# Substitutions in a minibinder against a dienelactone hydrolase domain-containing protein

The target was a dienelactone hydrolase domain-containing protein from Chloroflexota.

Target sequence: MIVQASTVHTDPNDPAPQGYLVRPDDDKPYPGIVLIQEWWGIEPHIRELAQRLATSGFVVLVPDLYHGKIATEPNEAQKMLMATVQNMDKAIREIVLALDYLRNDAGVQPKKIGLMGFCMGGLLTYKTAERYPHLGAISPWYGGGYDPTPEDVAKVNVPVLAIYGETDGAIPVAQVKKIEKLYKDAGKDIEVRIYPNAGHAFNNPDHGMYVAEAAKDAWARAVAFFKKHLV

Starting binder sequence: MRRKRFNTKYDLTNDQKAFLFSLMIELREELAYRKENGRDTSEADKQRNEMAESLADFIEDVLEPDPEFMAEMYRRQ

All structures, and all judgements of whether binding rose, fell or held steady, were computed rather than measured.

## 1. Leu23Ala/Leu55Ile/Phe58Val

Binder Leu23 (helix 1) and Leu55 (helix 2) both lay against target Trp39 and Leu81. Leu55 also met target Gln78, as did Phe58, which reached target Met82. Introducing Leu23Ala/Leu55Ile/Phe58Val greatly decreased predicted affinity, and the variant could not be placed reliably on the target. Smaller or β-branched side chains may have left this largely hydrophobic surface poorly covered.

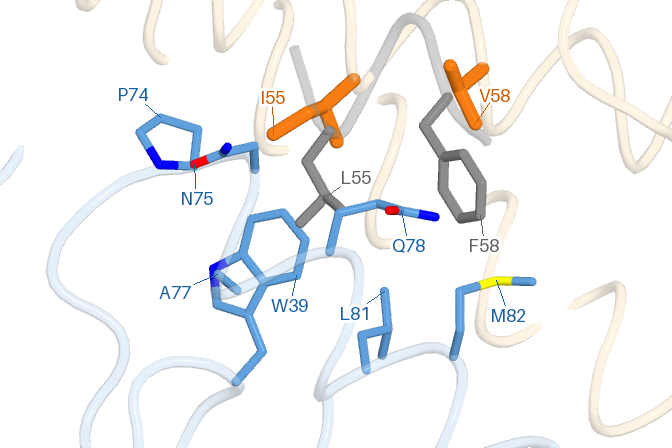
Leu55Ile and Phe58Val near target Trp39, Gln78, Leu81 and Met82, with old side chains gray, new ones orange and target residues blue. Here and below, any dashes link polar atoms that lie close in one sampled model; the text goes by what most predictions agree on, which may be fewer bonds.

## 2. Leu20Val/Ile25Lys/Glu30Asp

In helix 1, Leu20 touched target Leu81 and Val85, Ile25 touched target Ala170, and Glu30 hydrogen-bonded to the backbone of target Gly208. Leu20Val/Ile25Lys/Glu30Asp was predicted to impair binding severely. No dependable complex emerged. Shortening two side chains and charging a nonpolar contact could each have contributed.

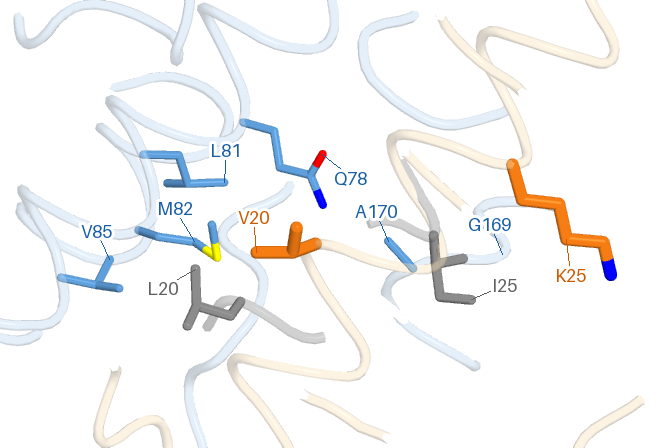
Leu20Val and Ile25Lys near target Leu81, Val85 and Ala170.

## 3. Phe19Thr/Leu20Ile/Glu30Leu

Binder Phe19 rested against target Val85, Met120 and Leu123, next to the Leu20 contact, while Glu30 bonded to target Gly208. For the Phe19Thr/Leu20Ile/Glu30Leu variant, modelled binding deteriorated sharply. Its position on the target was uncertain. Loss of the aromatic ring was a plausible cause, inseparable here from the reshaped Leu20 and the removed carboxylate.

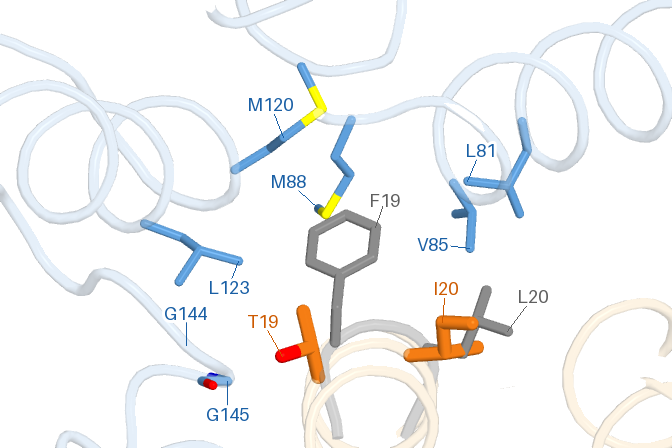
Phe19Thr and Leu20Ile, superimposed on the earlier design's pose, near target Leu81, Val85, Met120 and Leu123.

## 4. Phe19Tyr

This substitution added a hydroxyl to the binder ring that touched target Val85, Met120 and Leu123. Introducing Phe19Tyr decreased predicted affinity. Tyrosine kept target Val85 and Met120 but exchanged Leu123 for Thr84, Met88 and Leu124. The binder shifted, and its Glu26 lost a hydrogen bond to target His200. The mostly nonpolar site seemed unable to accommodate the hydroxyl without displacement.

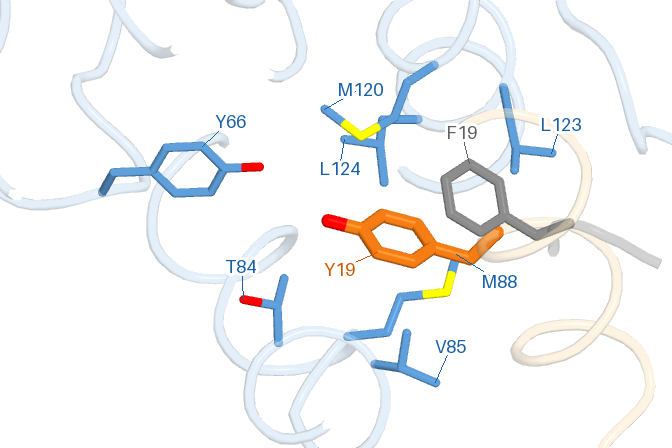
Phe19Tyr among target Thr84, Val85, Met88, Met120, Leu123 and Leu124.

## 5. Tyr10Ala/Glu26Tyr

Binder Tyr10, in a loop, touched target Met82, and Glu26, in helix 1, hydrogen-bonded to target His200. Tyr10Ala/Glu26Tyr was predicted to impair binding. Ala10 made no lasting contact, while Tyr26 met target Trp39, His200 and Met209 and bonded to the His207 backbone. The binder moved, separating its Gln16 from target Val85 and its Phe19 from target Met120. Either the lost loop contact or the new bulk could have been responsible.

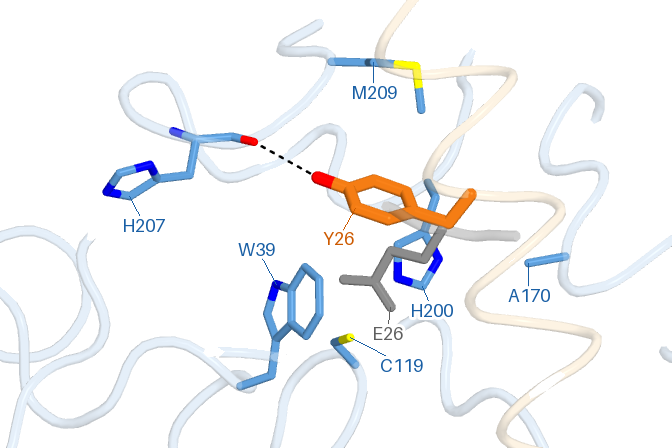
Glu26Tyr near target Trp39, His200, His207 and Met209.

## 6. Glu29Arg

Glu29, in helix 1, lay against target Gly169. For the Glu29Arg variant, computed binding deteriorated. Although arginine bonded to the backbone of target Thr167, binder Glu26 lost its bond to target His200 and binder Leu27 left target Trp39. These losses apparently outweighed the gain, even though a positive charge might have seemed suitable near target Asp168.

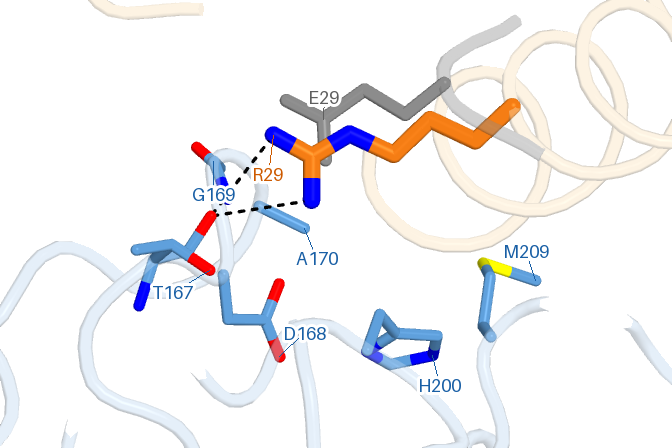
Glu29Arg near target Thr167, Asp168, Gly169 and His200.

## 7. Glu30Arg

Binder Glu30 touched target Gly208 and accepted a hydrogen bond from its backbone. Introducing Glu30Arg decreased predicted affinity. Arginine only grazed target Trp40, Asn204, Asp206 and His207. Its side chain donates hydrogen bonds rather than accepting them, which probably made it a poor replacement. The starting sequence remained the best design so far.

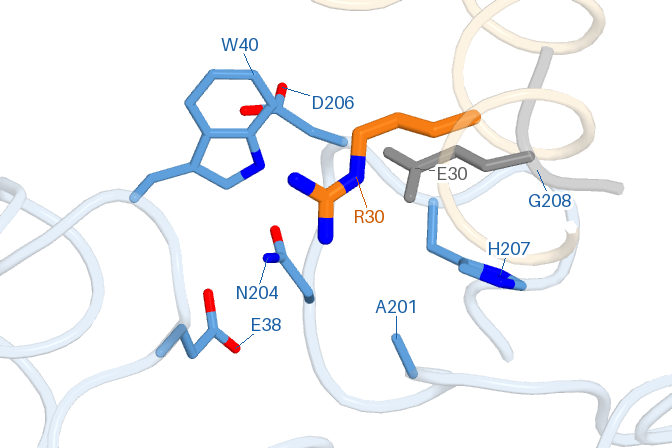
Glu30Arg near target Trp40, Asn204, Asp206, His207 and Gly208.

## 8. Ser22Ala/Glu26Gln/Tyr33Ala

Along helix 1, Ser22 touched target Gly144, Glu26 bonded to target His200, and Tyr33 covered target Gly208 and Met209. Ser22Ala/Glu26Gln/Tyr33Ala was predicted to improve binding, and the variant became the best design so far. Ala22 and Gln26 preserved their predecessors' contacts, whereas Ala33 made only light contact. Binder Glu30 gained target His207 and Met209, and binder Leu27 moved from target Trp39 to Trp40. The neutral amide may have been cheaper to bury, and the alanines may have eased the fit of the helix, but no substitution could be credited alone.

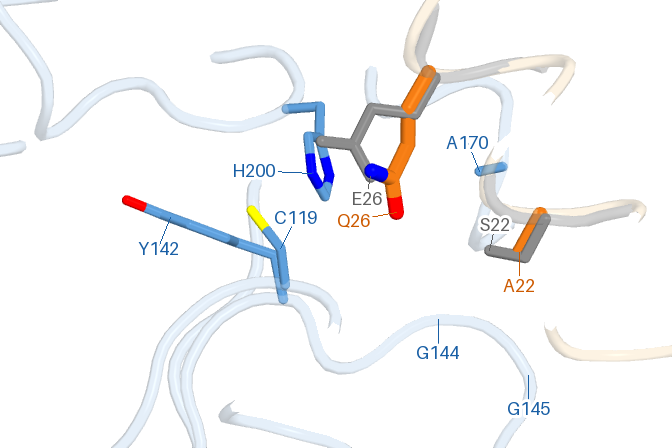
Glu26Gln and Ser22Ala near target Cys119, Gly144 and His200.

## 9. Leu23Phe

Binder Leu23 contacted target Trp39 and Leu81. For the Leu23Phe variant, predicted binding improved, and the substitution was carried forward. Phenylalanine kept both partners, and its larger ring presumably filled the space beside the tryptophan better. Elsewhere, binder Asn37 reached target Gly208, while binder Arg34 lost a bond to the backbone of target Asp206.

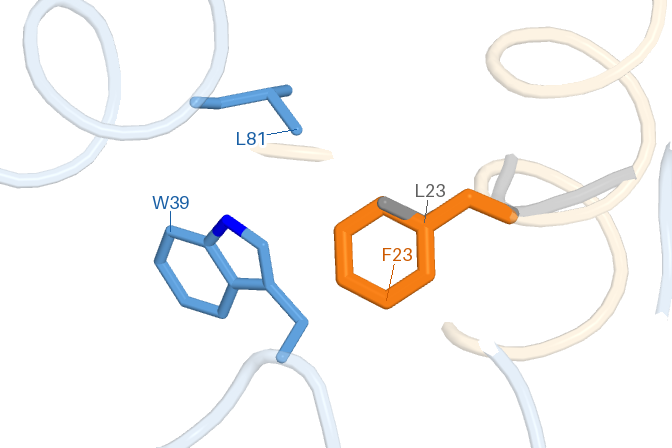
Leu23Phe beside target Trp39 and Leu81.

## 10. Ala18Tyr/Phe23Gln/Arg48Lys

In helix 1, Ala18 touched target Gly145, and Phe23 touched target Trp39 and Leu81. Arg48, in helix 2, lay against target Trp40, formed a salt bridge with Glu43 and hydrogen-bonded to His207. Introducing Ala18Tyr/Phe23Gln/Arg48Lys greatly decreased predicted affinity. No trustworthy binding mode was found. A polar amide probably suited the hydrophobic site poorly, although tyrosine's bulk or lysine's more limited hydrogen bonding may also have mattered.

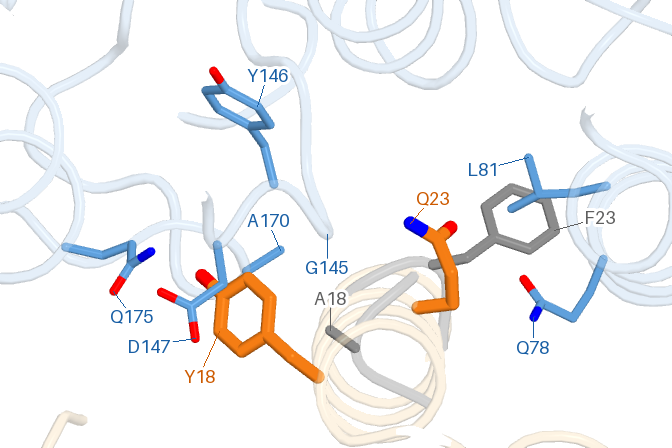
Ala18Tyr and Phe23Gln near target Leu81, Gly145 and Asp147.

## 11. Ala22Met/Arg48Trp

Binder Ala22 faced target Gly144, and Arg48 engaged target Trp40, Glu43 and His207. Ala22Met/Arg48Trp was expected to impair binding severely. Methionine extended to target Trp39, while tryptophan abandoned the arginine's partners for target Thr72, Glu73 and Pro74. The binder shifted, drawing its Leu20 off target Leu81 and Val85. Crowding at position 22, loss of the salt bridge, or both could have explained this.

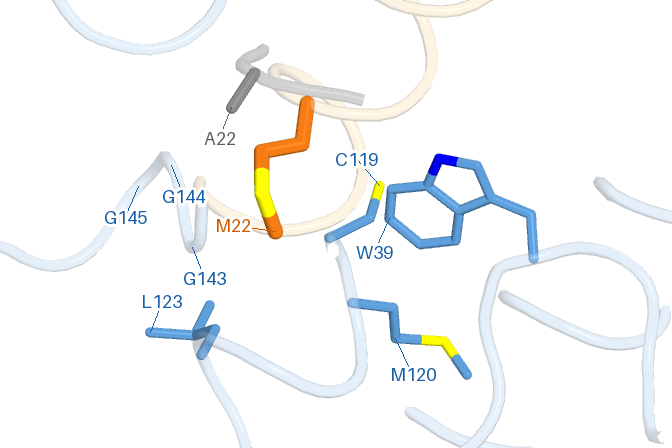
Ala22Met near target Trp39, Met120 and Gly144.

## 12. Gln26Asn/Glu29Leu/Leu55Ala

Binder Gln26 touched target Cys119 and bonded to His200. Glu29 bonded to the backbone of target Gly169, close to the like-charged Asp168, and Leu55 contacted target Trp39, Ala77, Gln78 and Leu81. For the Gln26Asn/Glu29Leu/Leu55Ala variant, computed binding deteriorated sharply. The complex could not be modelled convincingly. Asparagine may have been too short, leucine offered no side-chain hydrogen bond, and alanine probably left a cavity.

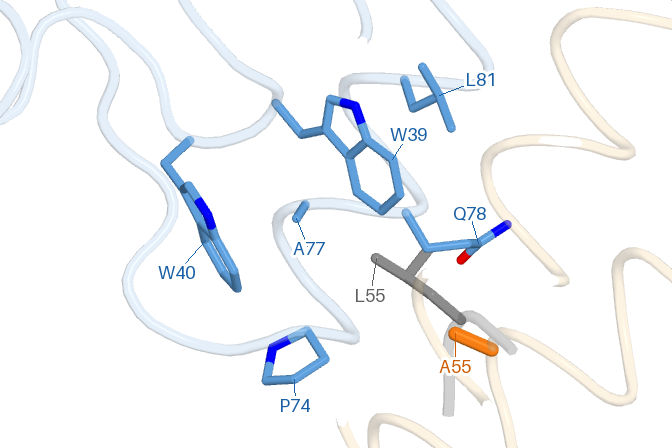
Leu55Ala near target Trp39, Ala77, Gln78 and Leu81.

## 13. Asn14Arg/Ala18Ile

Near the start of helix 1, Asn14 had no persistent partner and Ala18 touched target Gly145. Introducing Asn14Arg/Ala18Ile increased predicted affinity, making this the best design so far. Ile18 spanned target Gly145 and Asp147, which Arg14 only brushed. Binder Leu12 reached target Gln86, and Arg76 in helix 3 formed a salt bridge with target Asp147, albeit near the like-charged Lys178. Wider coverage and added positive charge near the aspartate may both have helped.

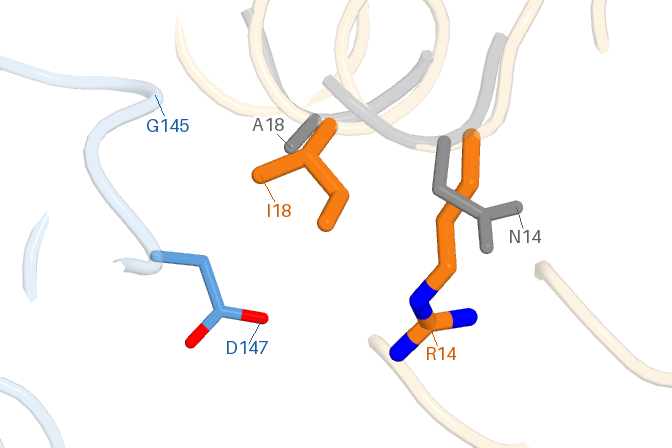
Ala18Ile and Asn14Arg near target Gly145 and Asp147.

## 14. Ala52Gly

Ala52, in helix 2, rested against target Trp40. Ala52Gly was predicted to make no appreciable difference to binding and was not retained. Glycine scarcely reached the tryptophan, suggesting that the methyl group contributed little. Binder Gln16 lost its bond to the backbone of target Val85, while binder Gln77 gained one to that of target Gly169.

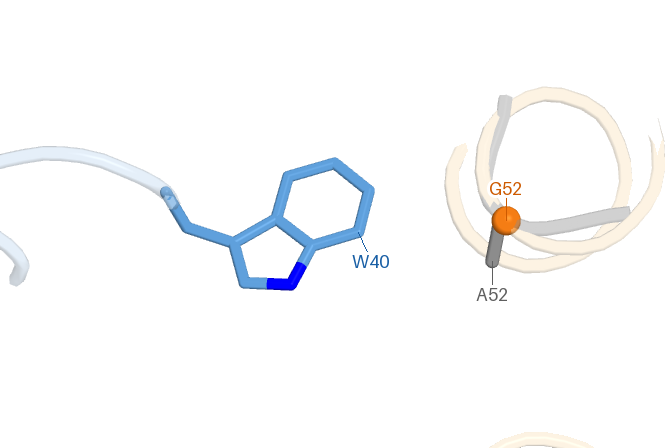
Ala52Gly beside target Trp40.

## 15. Gln26Leu

Binder Gln26 contacted target Cys119 and hydrogen-bonded to His200. For the Gln26Leu variant, modelled binding deteriorated. Leucine still touched the histidine but could not bond to it, and it lost the cysteine. Binder Leu27 also left target Trp40, and binder Arg34 lost a bond to target His207. This single substitution suggested that position 26 benefited from a polar group able to pair with His200.

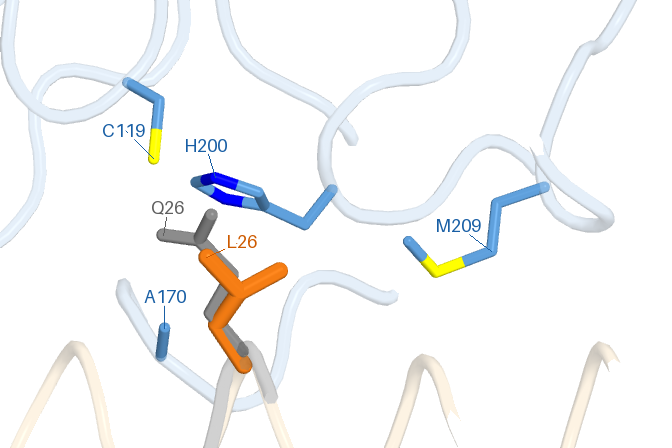
Gln26Leu near target Cys119 and His200.

## 16. Leu12Met/Phe58Tyr

Binder Leu12, in a loop, touched target Gln86, and Phe58 lay against target Gln78 and Met82. Introducing Leu12Met/Phe58Tyr left predicted affinity essentially unchanged, and neither substitution was kept. Tyr58 preserved both contacts. Met12 only skimmed target Met82, but binder Tyr10 took over the contact with target Gln86. Position 58 seemed to have more room for a hydroxyl than position 19.

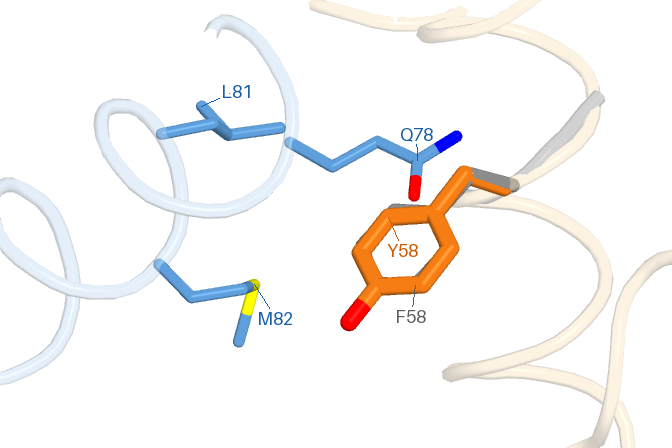
Phe58Tyr near target Gln78, Leu81 and Met82.

## 17. Glu50Ile

Glu50, in helix 2, touched target Pro74. Glu50Ile made little or no difference to predicted binding and was not adopted. Isoleucine kept the same partner, with small rearrangements elsewhere, so this contact appeared to accept either a charged or a nonpolar side chain.

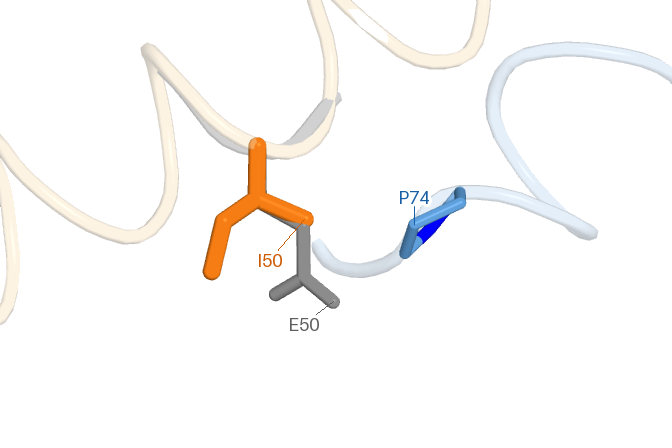
Glu50Ile beside target Pro74.

## The final design and the target's preferences

The best design overall was variant 13, which carried Asn14Arg/Ala18Ile/Ser22Ala/Leu23Phe/Glu26Gln/Tyr33Ala. It was predicted to bind far better than the starting design, and its interface was modelled with confidence.

Final binder sequence: MRRKRFNTKYDLTRDQKIFLFAFMIQLREELAARKENGRDTSEADKQRNEMAESLADFIEDVLEPDPEFMAEMYRRQ

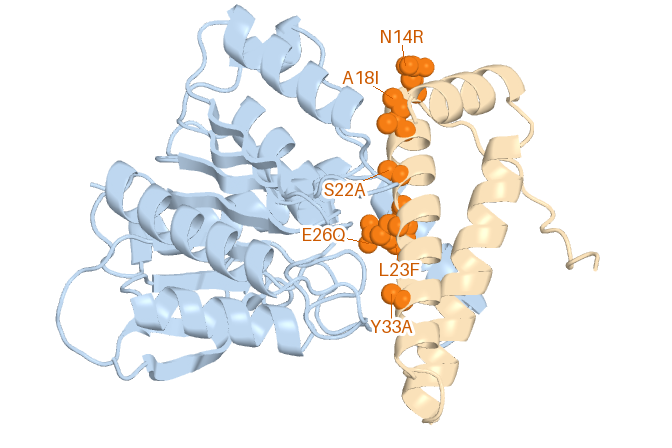
The final complex, with the target pale blue, the binder pale orange and side chains differing from the start as orange spheres.

The predictions favored a hydrophobic center, formed by binder Phe19, Leu20, Phe23, Leu55 and Phe58 against target Trp39, Leu81, Met82, Val85, Met120 and Leu123. Phenylalanine was preferred to tyrosine at position 19 and to leucine at position 23, while position 58 appeared to accept either ring.

Around this center, the models favored glutamine at binder position 26 for target His200, and glutamate over arginine at positions 29 and 30, along the target loops bearing Gly169 and Gly208. Binder Arg48, paired with target Glu43 and His207, appeared worth keeping. Small residues at binder positions 22 and 33, and Ile18 with Arg14 near target Asp147, were favored only as parts of combinations. Positions 50 and 52 tolerated the changes tried.

The clearest things to avoid, according to the predictions, were a hydroxyl on the ring at position 19, leucine at 26 and charge reversal at 29 or 30. Shrinking the central hydrophobic residues, adding bulk at 22 and replacing Arg48 also accompanied large predicted losses, although always alongside other substitutions.